The target is a ribosome-associated protein from Clostridia, possibly a single domain of it: MPSKNVPITTPSIRLDQFLKWAGIAATGGQAKEMIAGGLVRVNGQTEKRRSHPIGPGDEVEIKGDSYKLTAAPVD

The starting antibody Fv, with its heavy chain (HC) and light chain (LC) each numbered sequentially, is: VH: EVQLLESGGGLVQPGGSLRLSCAASGFTFRYYRMSWVRQAPGKGLEWVSAIGIDPDITYYADSVKGRFTISRDNSKNTLYLQMNSLRAEDTAVYYCAKNDIPGLPLSFWGQGTLVTVSS VL: DIQMTQSPSSLSASVGDRVTITCRASQSVDDDLNWYQQKPGKAPKLLIYAADNLYSGVPSRFSGSGSGTDFTLTISSLQPEDFATYYCQQTFISTTTFGQGTKVEIK

This is the structural model for those sequences.
Amino acid sequence: MPSKNVPITTPSIRLDQFLKWAGIAATGGQAKEMIAGGLVRVNGQTEKRRSHPIGPGDEVEIKGDSYKLTAAPVD
Amino acid sequence: EVQLLESGGGLVQPGGSLRLSCAASGFTFRYYRMSWVRQAPGKGLEWVSAIGIDPDITYYADSVKGRFTISRDNSKNTLYLQMNSLRAEDTAVYYCAKNDIPGLPLSFWGQGTLVTVSS
Amino acid sequence: DIQMTQSPSSLSASVGDRVTITCRASQSVDDDLNWYQQKPGKAPKLLIYAADNLYSGVPSRFSGSGSGTDFTLTISSLQPEDFATYYCQQTFISTTTFGQGTKVEIK
Repeated sequence: MPSKNVPITTPSIRLDQFLKWAGIAATGGQAKEMIAGGLVRVNGQTEKRRSHPIGPGDEVEIKGDSYKLTAAPVD
Repeated sequence: EVQLLESGGGLVQPGGSLRLSCAASGFTFRYYRMSWVRQAPGKGLEWVSAIGIDPDITYYADSVKGRFTISRDNSKNTLYLQMNSLRAEDTAVYYCAKNDIPGLPLSFWGQGTLVTVSS
Repeated sequence: DIQMTQSPSSLSASVGDRVTITCRASQSVDDDLNWYQQKPGKAPKLLIYAADNLYSGVPSRFSGSGSGTDFTLTISSLQPEDFATYYCQQTFISTTTFGQGTKVEIK
């Protein structure tokens, strides 16, 4: 699967906020529905908690696409 | 220091076009979602558009959808707003702003560039 | 779209007063609510992010509270530099919206 790097500027981010940040979900409601519906995997495991923390090195999969979180420099 | 410097504003007739630029420095531009926000004279703030870290991910307010196009050139650390089919109600100061996390706040704003649309 | 309504539209207060500004969303925005301060002729500045988090460098007399649809910005003891217009903003959906603003003036 192709993997897309998505930098984040904090040590961690909530799964639902990540989906919005990366543009995977257009709304918080959409992000909640994707996660609660079991459409999202974190490091190969289905995650249903929208507040689950993820950070650099973690990988998110949804609908056959893969997104790897990377650390952005803190300015 | 973070800096955002807007340019390209001016006087334009209704139906005309302008391209706004926002030059970014003091942070790694390509890692941040960016937004345009406008403020008509004597009025409140109105969000206009945002662009993701992925430049193909764009969002528009209904009032500008189909007329404005947001873009970015990460090699030049520059955000753009192409404004077509301008109307009098588009008259405003246009601010460039940097989004942050958590909560997607606009953590830093430029000083704005004035766009005046009048006959 | 999510409409954001601020109350009051304006207020007059004295230095030292406790000032409360409210923001109501037309539907739940969870805690994705930010507050900004704007002085005449200047760009807005971030005060509070994600409902109740104080942005770096903002004085501790500012605080935010609320979740869902009802949010409050509080200035515990108003200072001369706090006379400004304040805006809330929801970022729950990508088409973000601001409240209409609350102008805080000297009495």

All structures here are computed, and the effect of each substitution is inferred from a prediction of the interface rather than measured.

Problem: What does HC N99I do to the starting design?

Solution: It ranks better and becomes the working design. Asparagine and isoleucine both only graze target W21, but HC R33 gains a hydrogen bond to the backbone of target K20. The benefit may be indirect, with a nonpolar residue helping to position CDR-H3.

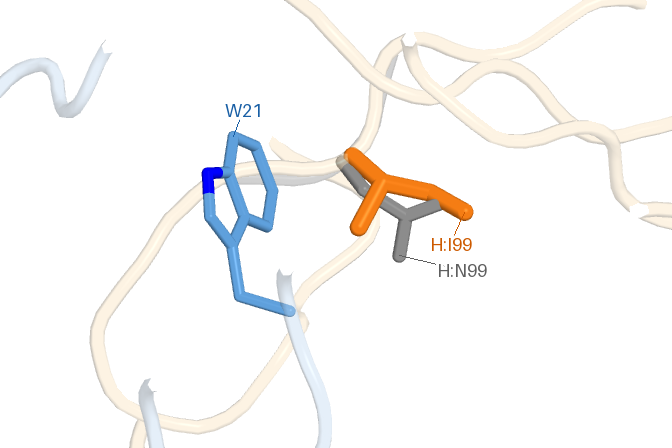
HC N99I beside target W21, with the old side chain in gray, the new one in orange and the target in blue. In every panel, a dashed line is a polar contact in that particular model; only those that persist from model to model count as bonds in the text.

Problem: How does HC I101D, in the same loop, fare?

Solution: The design ranks far worse. Isoleucine packs against target I8, T10, I13 and W21, a largely nonpolar patch where burying a charge is probably costly. The aspartate version has no reliably predicted pose, so its contacts cannot be read.

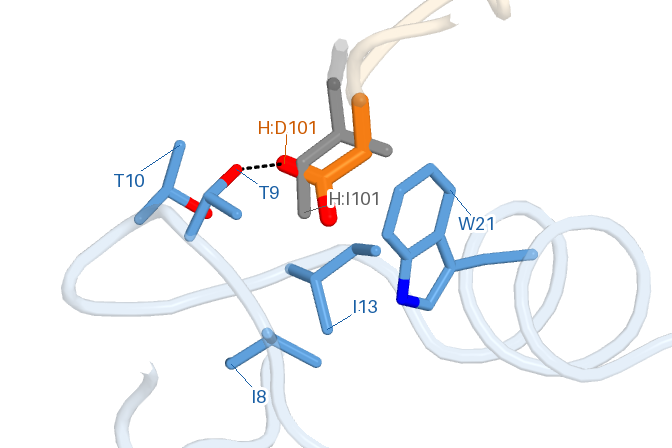
HC I101D with target I8, T9, T10, I13 and W21.

Problem: What follows from LC T91D in CDR-L3?

Solution: It ranks far worse. Threonine takes part in a backbone hydrogen bond with target K20, while the complex with aspartate is too uncertain to interpret. A charge may fit poorly here.

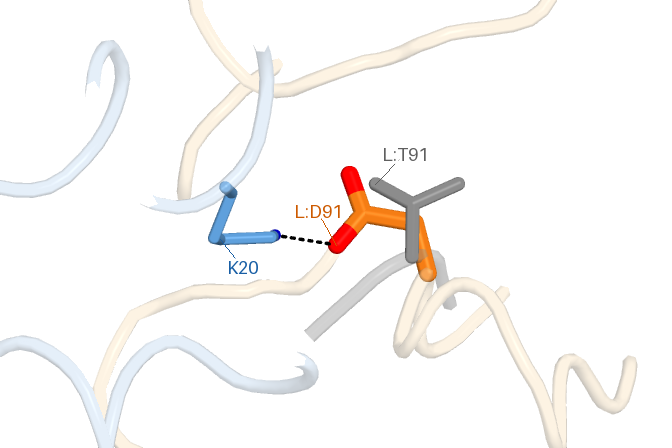
LC T91D beside target K20.

Problem: What about LC I93D, two positions along?

Solution: This design ranks far better, and the substitution is carried forward. Aspartate lies against target T27 just as isoleucine does, but its neighbors gain contacts. LC F92 adds a backbone hydrogen bond to target K20 and packing against target K32, and LC S94 settles against target A26. An acidic residue may suit the nearby lysines and help seat the loop.

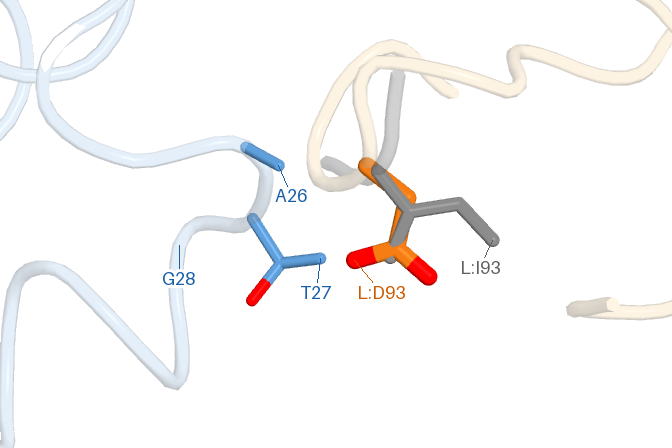
LC I93D with target A26, T27 and G28.

Problem: What happens when HC T28H and LC S94F are combined?

Solution: The ranking hardly moves, and neither is kept. At HC 28, a backbone hydrogen bond to target D75 gives way to packing against target P73 and D75. LC F94 loses serine's side-chain hydrogen bond to target A26 but retains the backbone pairing and packing. The changes may be minor or may cancel.

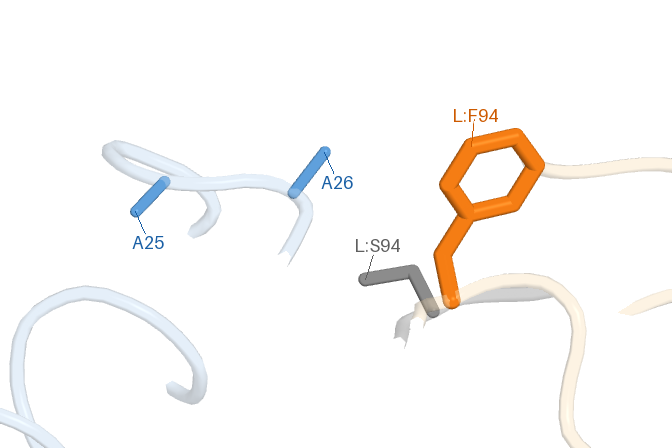
LC S94F beside target A25 and A26.

Problem: How do LC D30Q and LC D31Q, both in CDR-L1, compare with the working design?

Solution: Together they rank far worse. LC D30 forms salt bridges with target K32 and R50, despite lying near the like-charged target D16; glutamine offers only a hydrogen bond to R50. LC 31 loses a faint contact with target R14, and LC F92 parts from target K32. The lost salt bridges are a likely cause, though the pair leaves this unsettled.

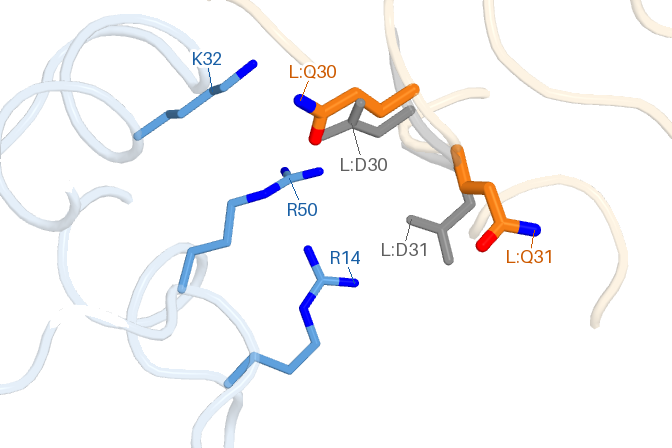
LC D30Q and LC D31Q with target R14, K32 and R50.

Problem: What comes of pairing HC Y31V with HC Y59R?

Solution: The pair ranks about the same and is not adopted. In CDR-H1, the smaller valine still meets target P7 and A72 but no longer reaches P73. In CDR-H2, arginine only brushes the target, as tyrosine does. Elsewhere, HC D100 gains a hydrogen bond to target T9, while LC F92 loses its bond to target K20.

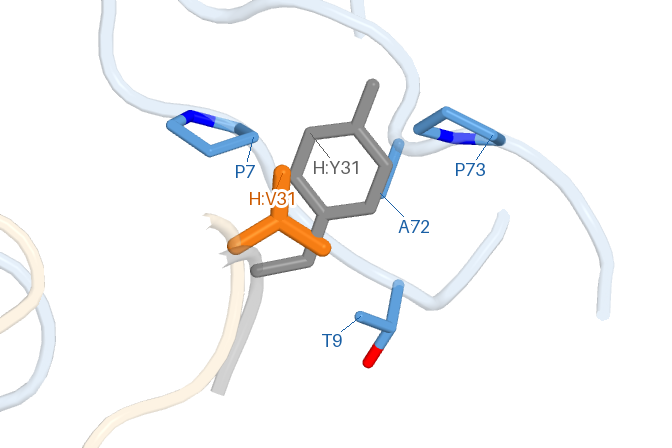
HC Y31V with target P7, T9, A72 and P73.

Problem: How does HC I101D fare now that the working design carries LC D93?

Solution: It ranks worse, so isoleucine stays. This time aspartate hydrogen-bonds to target T9 and packs against T9, I13 and W21, but contact with target I8 and T10 is gone. The polar bonds apparently do not repay the loss of nonpolar packing.

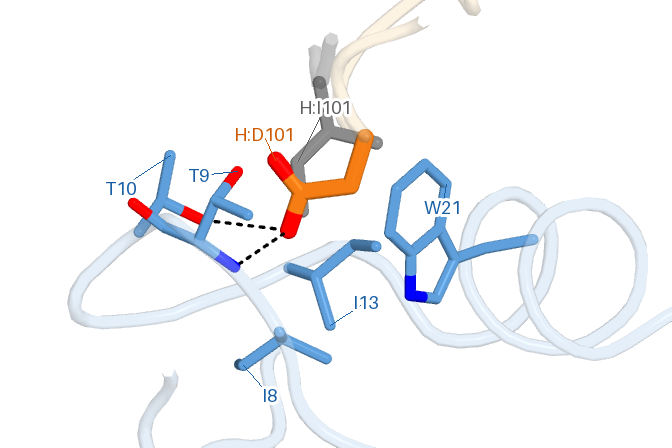
HC I101D among target I8, T9, T10, I13 and W21.

Problem: What does HC T28M do on its own?

Solution: The design ranks level with the working design, which keeps threonine. Like histidine, methionine exchanges the backbone hydrogen bond to target D75 for packing against target P73 and D75. This spot by the end of the target chain seems tolerant.

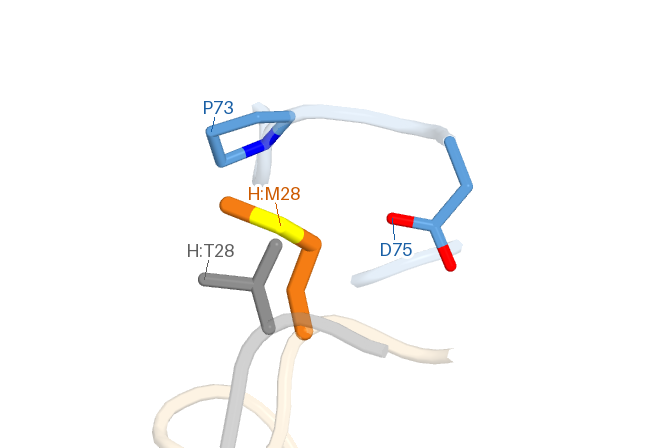
HC T28M beside target P73 and D75.

Problem: Where does LC D32L rank?

Solution: It ranks worse. Aspartate makes a salt bridge with target K20 and a hydrogen bond to target Q17. Leucine can form neither and only skims both residues, suggesting that this helical surface needs a polar, preferably acidic, partner.

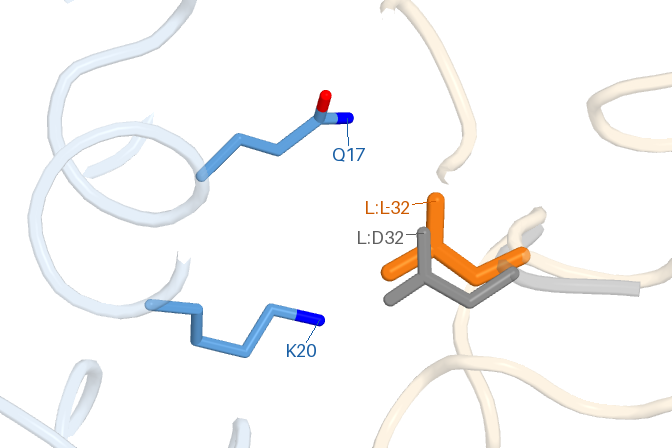
LC D32L with target Q17 and K20.

Problem: What is the effect of HC D100H together with LC S94V?

Solution: The combination ranks worse. Histidine, like aspartate, makes only glancing contact with target T9 and W21. Valine keeps the backbone pairing and packing with target A26 but lacks serine's hydrogen-bonding hydroxyl. That bond is also missing with LC S94F, in a design that holds its rank, so the contacts do not clearly explain the drop.

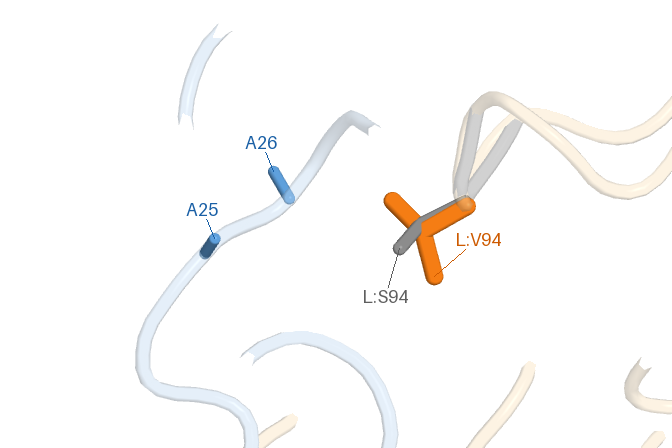
LC S94V beside target A25 and A26.

Problem: What happens with LC D30A alone?

Solution: This design ranks far worse. Alanine loses the salt bridges to target K32 and R50, scarcely reaching the latter, and LC F92 again loses its packing against K32. With LC D31 untouched, the result isolates LC 30 and suggests that its negative charge matters.

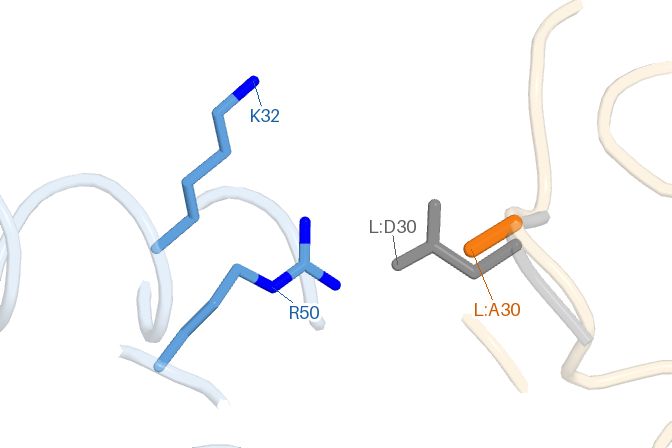
LC D30A with target K32 and R50.

Problem: How does HC D54E, in CDR-H2, affect the ranking?

Solution: The ranking is essentially unchanged, and aspartate stays. Its packing and salt bridge with target K4 disappear, as the longer glutamate finds no stable contact. HC R33 gains a hydrogen bond to the backbone of target W21. Either that compensates or the salt bridge contributes little.

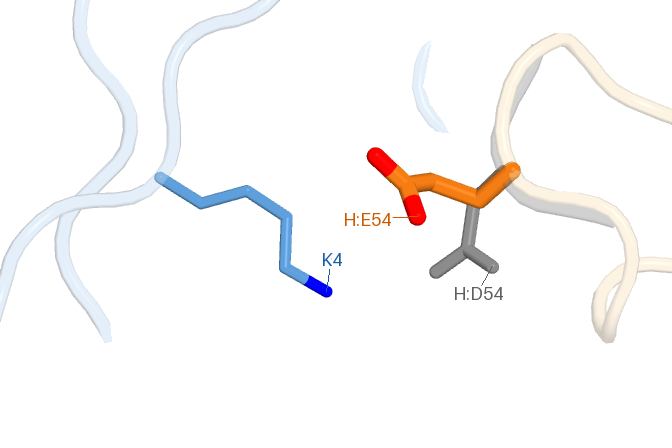
HC D54E beside target K4.

Problem: What does LC T91W do?

Solution: With tryptophan, the design ranks far worse. The new residue packs against target K20, but the backbone hydrogen bond to K20 is lost, as is the contact between LC F92 and target K32. Taken with LC T91D, this suggests that the position suits a small, uncharged side chain.

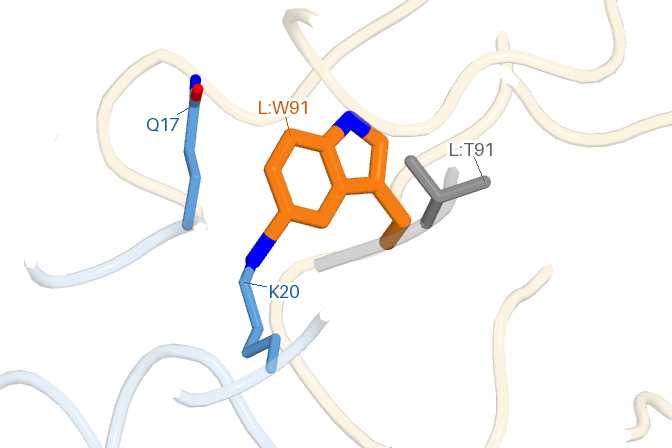
LC T91W with target Q17 and K20.

Problem: How do HC I99L and LC F92W perform together?

Solution: They rank about the same, leaving the working design as it is. Leucine grazes target W21 much as isoleucine does. Tryptophan preserves the backbone bonds to target K20 and G28 and the packing against G28 and G29, but not against K32. LC D30 switches a salt bridge from target K32 to R14, and HC Y59 gains packing against target A26.

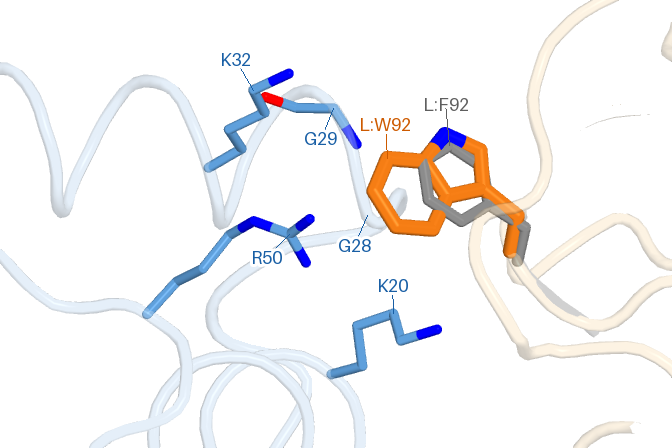
LC F92W with target K20, G28, G29, K32 and R50.

Problem: What if LC F92W is paired with HC D100E?

Solution: This pair ranks better, and both substitutions enter the working design. Tryptophan makes the same contacts as in the previous design, and LC D30 again trades target K32 for R14. Glutamate loses a faint contact with target T9 and still only brushes W21, while HC R33 gains a hydrogen bond to the backbone of target W21. Neither substitution is tested alone, so the credit belongs to the pair.

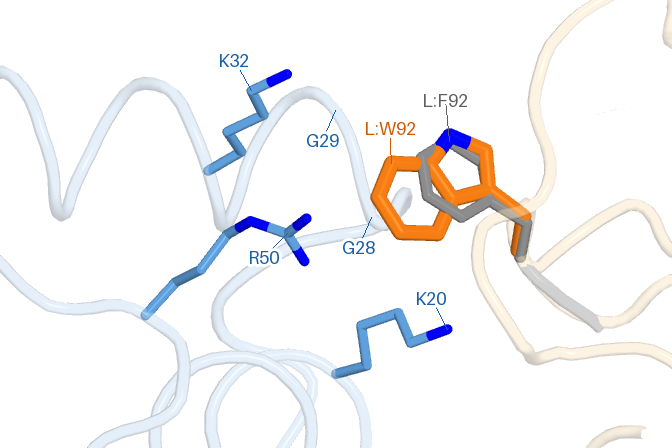
LC F92W among target K20, G28, G29, K32 and R50.

The best design overall carries HC N99I, HC D100E, LC F92W and LC I93D. It ranks far better than the start and has a confidently predicted interface. Its sequence is: VH: EVQLLESGGGLVQPGGSLRLSCAASGFTFRYYRMSWVRQAPGKGLEWVSAIGIDPDITYYADSVKGRFTISRDNSKNTLYLQMNSLRAEDTAVYYCAKIEIPGLPLSFWGQGTLVTVSS VL: DIQMTQSPSSLSASVGDRVTITCRASQSVDDDLNWYQQKPGKAPKLLIYAADNLYSGVPSRFSGSGSGTDFTLTISSLQPEDFATYYCQQTWDSTTTFGQGTKVEIK

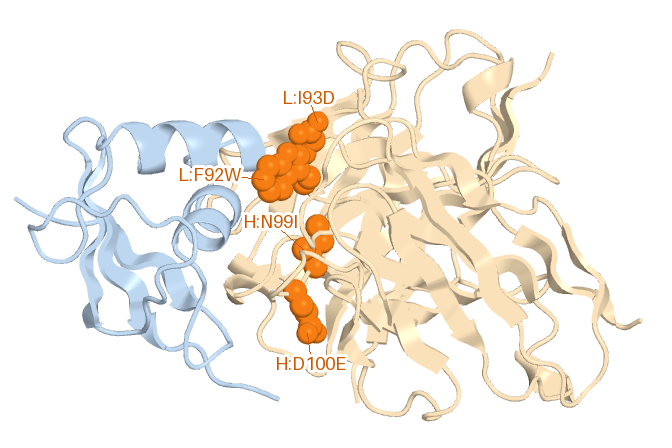
The whole final complex, with the target in pale blue, the binder in pale orange and the side chains that differ from the start as orange spheres.

Against this target, the predictions favor a nonpolar heavy-chain surface beside an acidic light-chain one. HC I101 covers target I8, T10, I13 and W21, with HC R33, I53 and L104 also gathered around W21. LC D30 faces target R50 and either K32 or R14, while LC D32 pairs with target K20 and Q17.

CDR-L3 holds target K20, A26 and G28 largely through backbone hydrogen bonds. The favored loop has a small, neutral threonine at LC 91, an aromatic residue at LC 92 and aspartate at LC 93. Isoleucine is preferred to asparagine at HC 99 despite little direct contact, and HC E100 is favored in combination with LC W92. HC 28 and 54 appear more forgiving, as do HC 31 and 59 when changed together.

The changes to avoid, by these predictions, are placing aspartate on the nonpolar patch at HC 101, removing the negative charge at LC 30 or 32, and putting an acidic or bulky side chain at LC 91.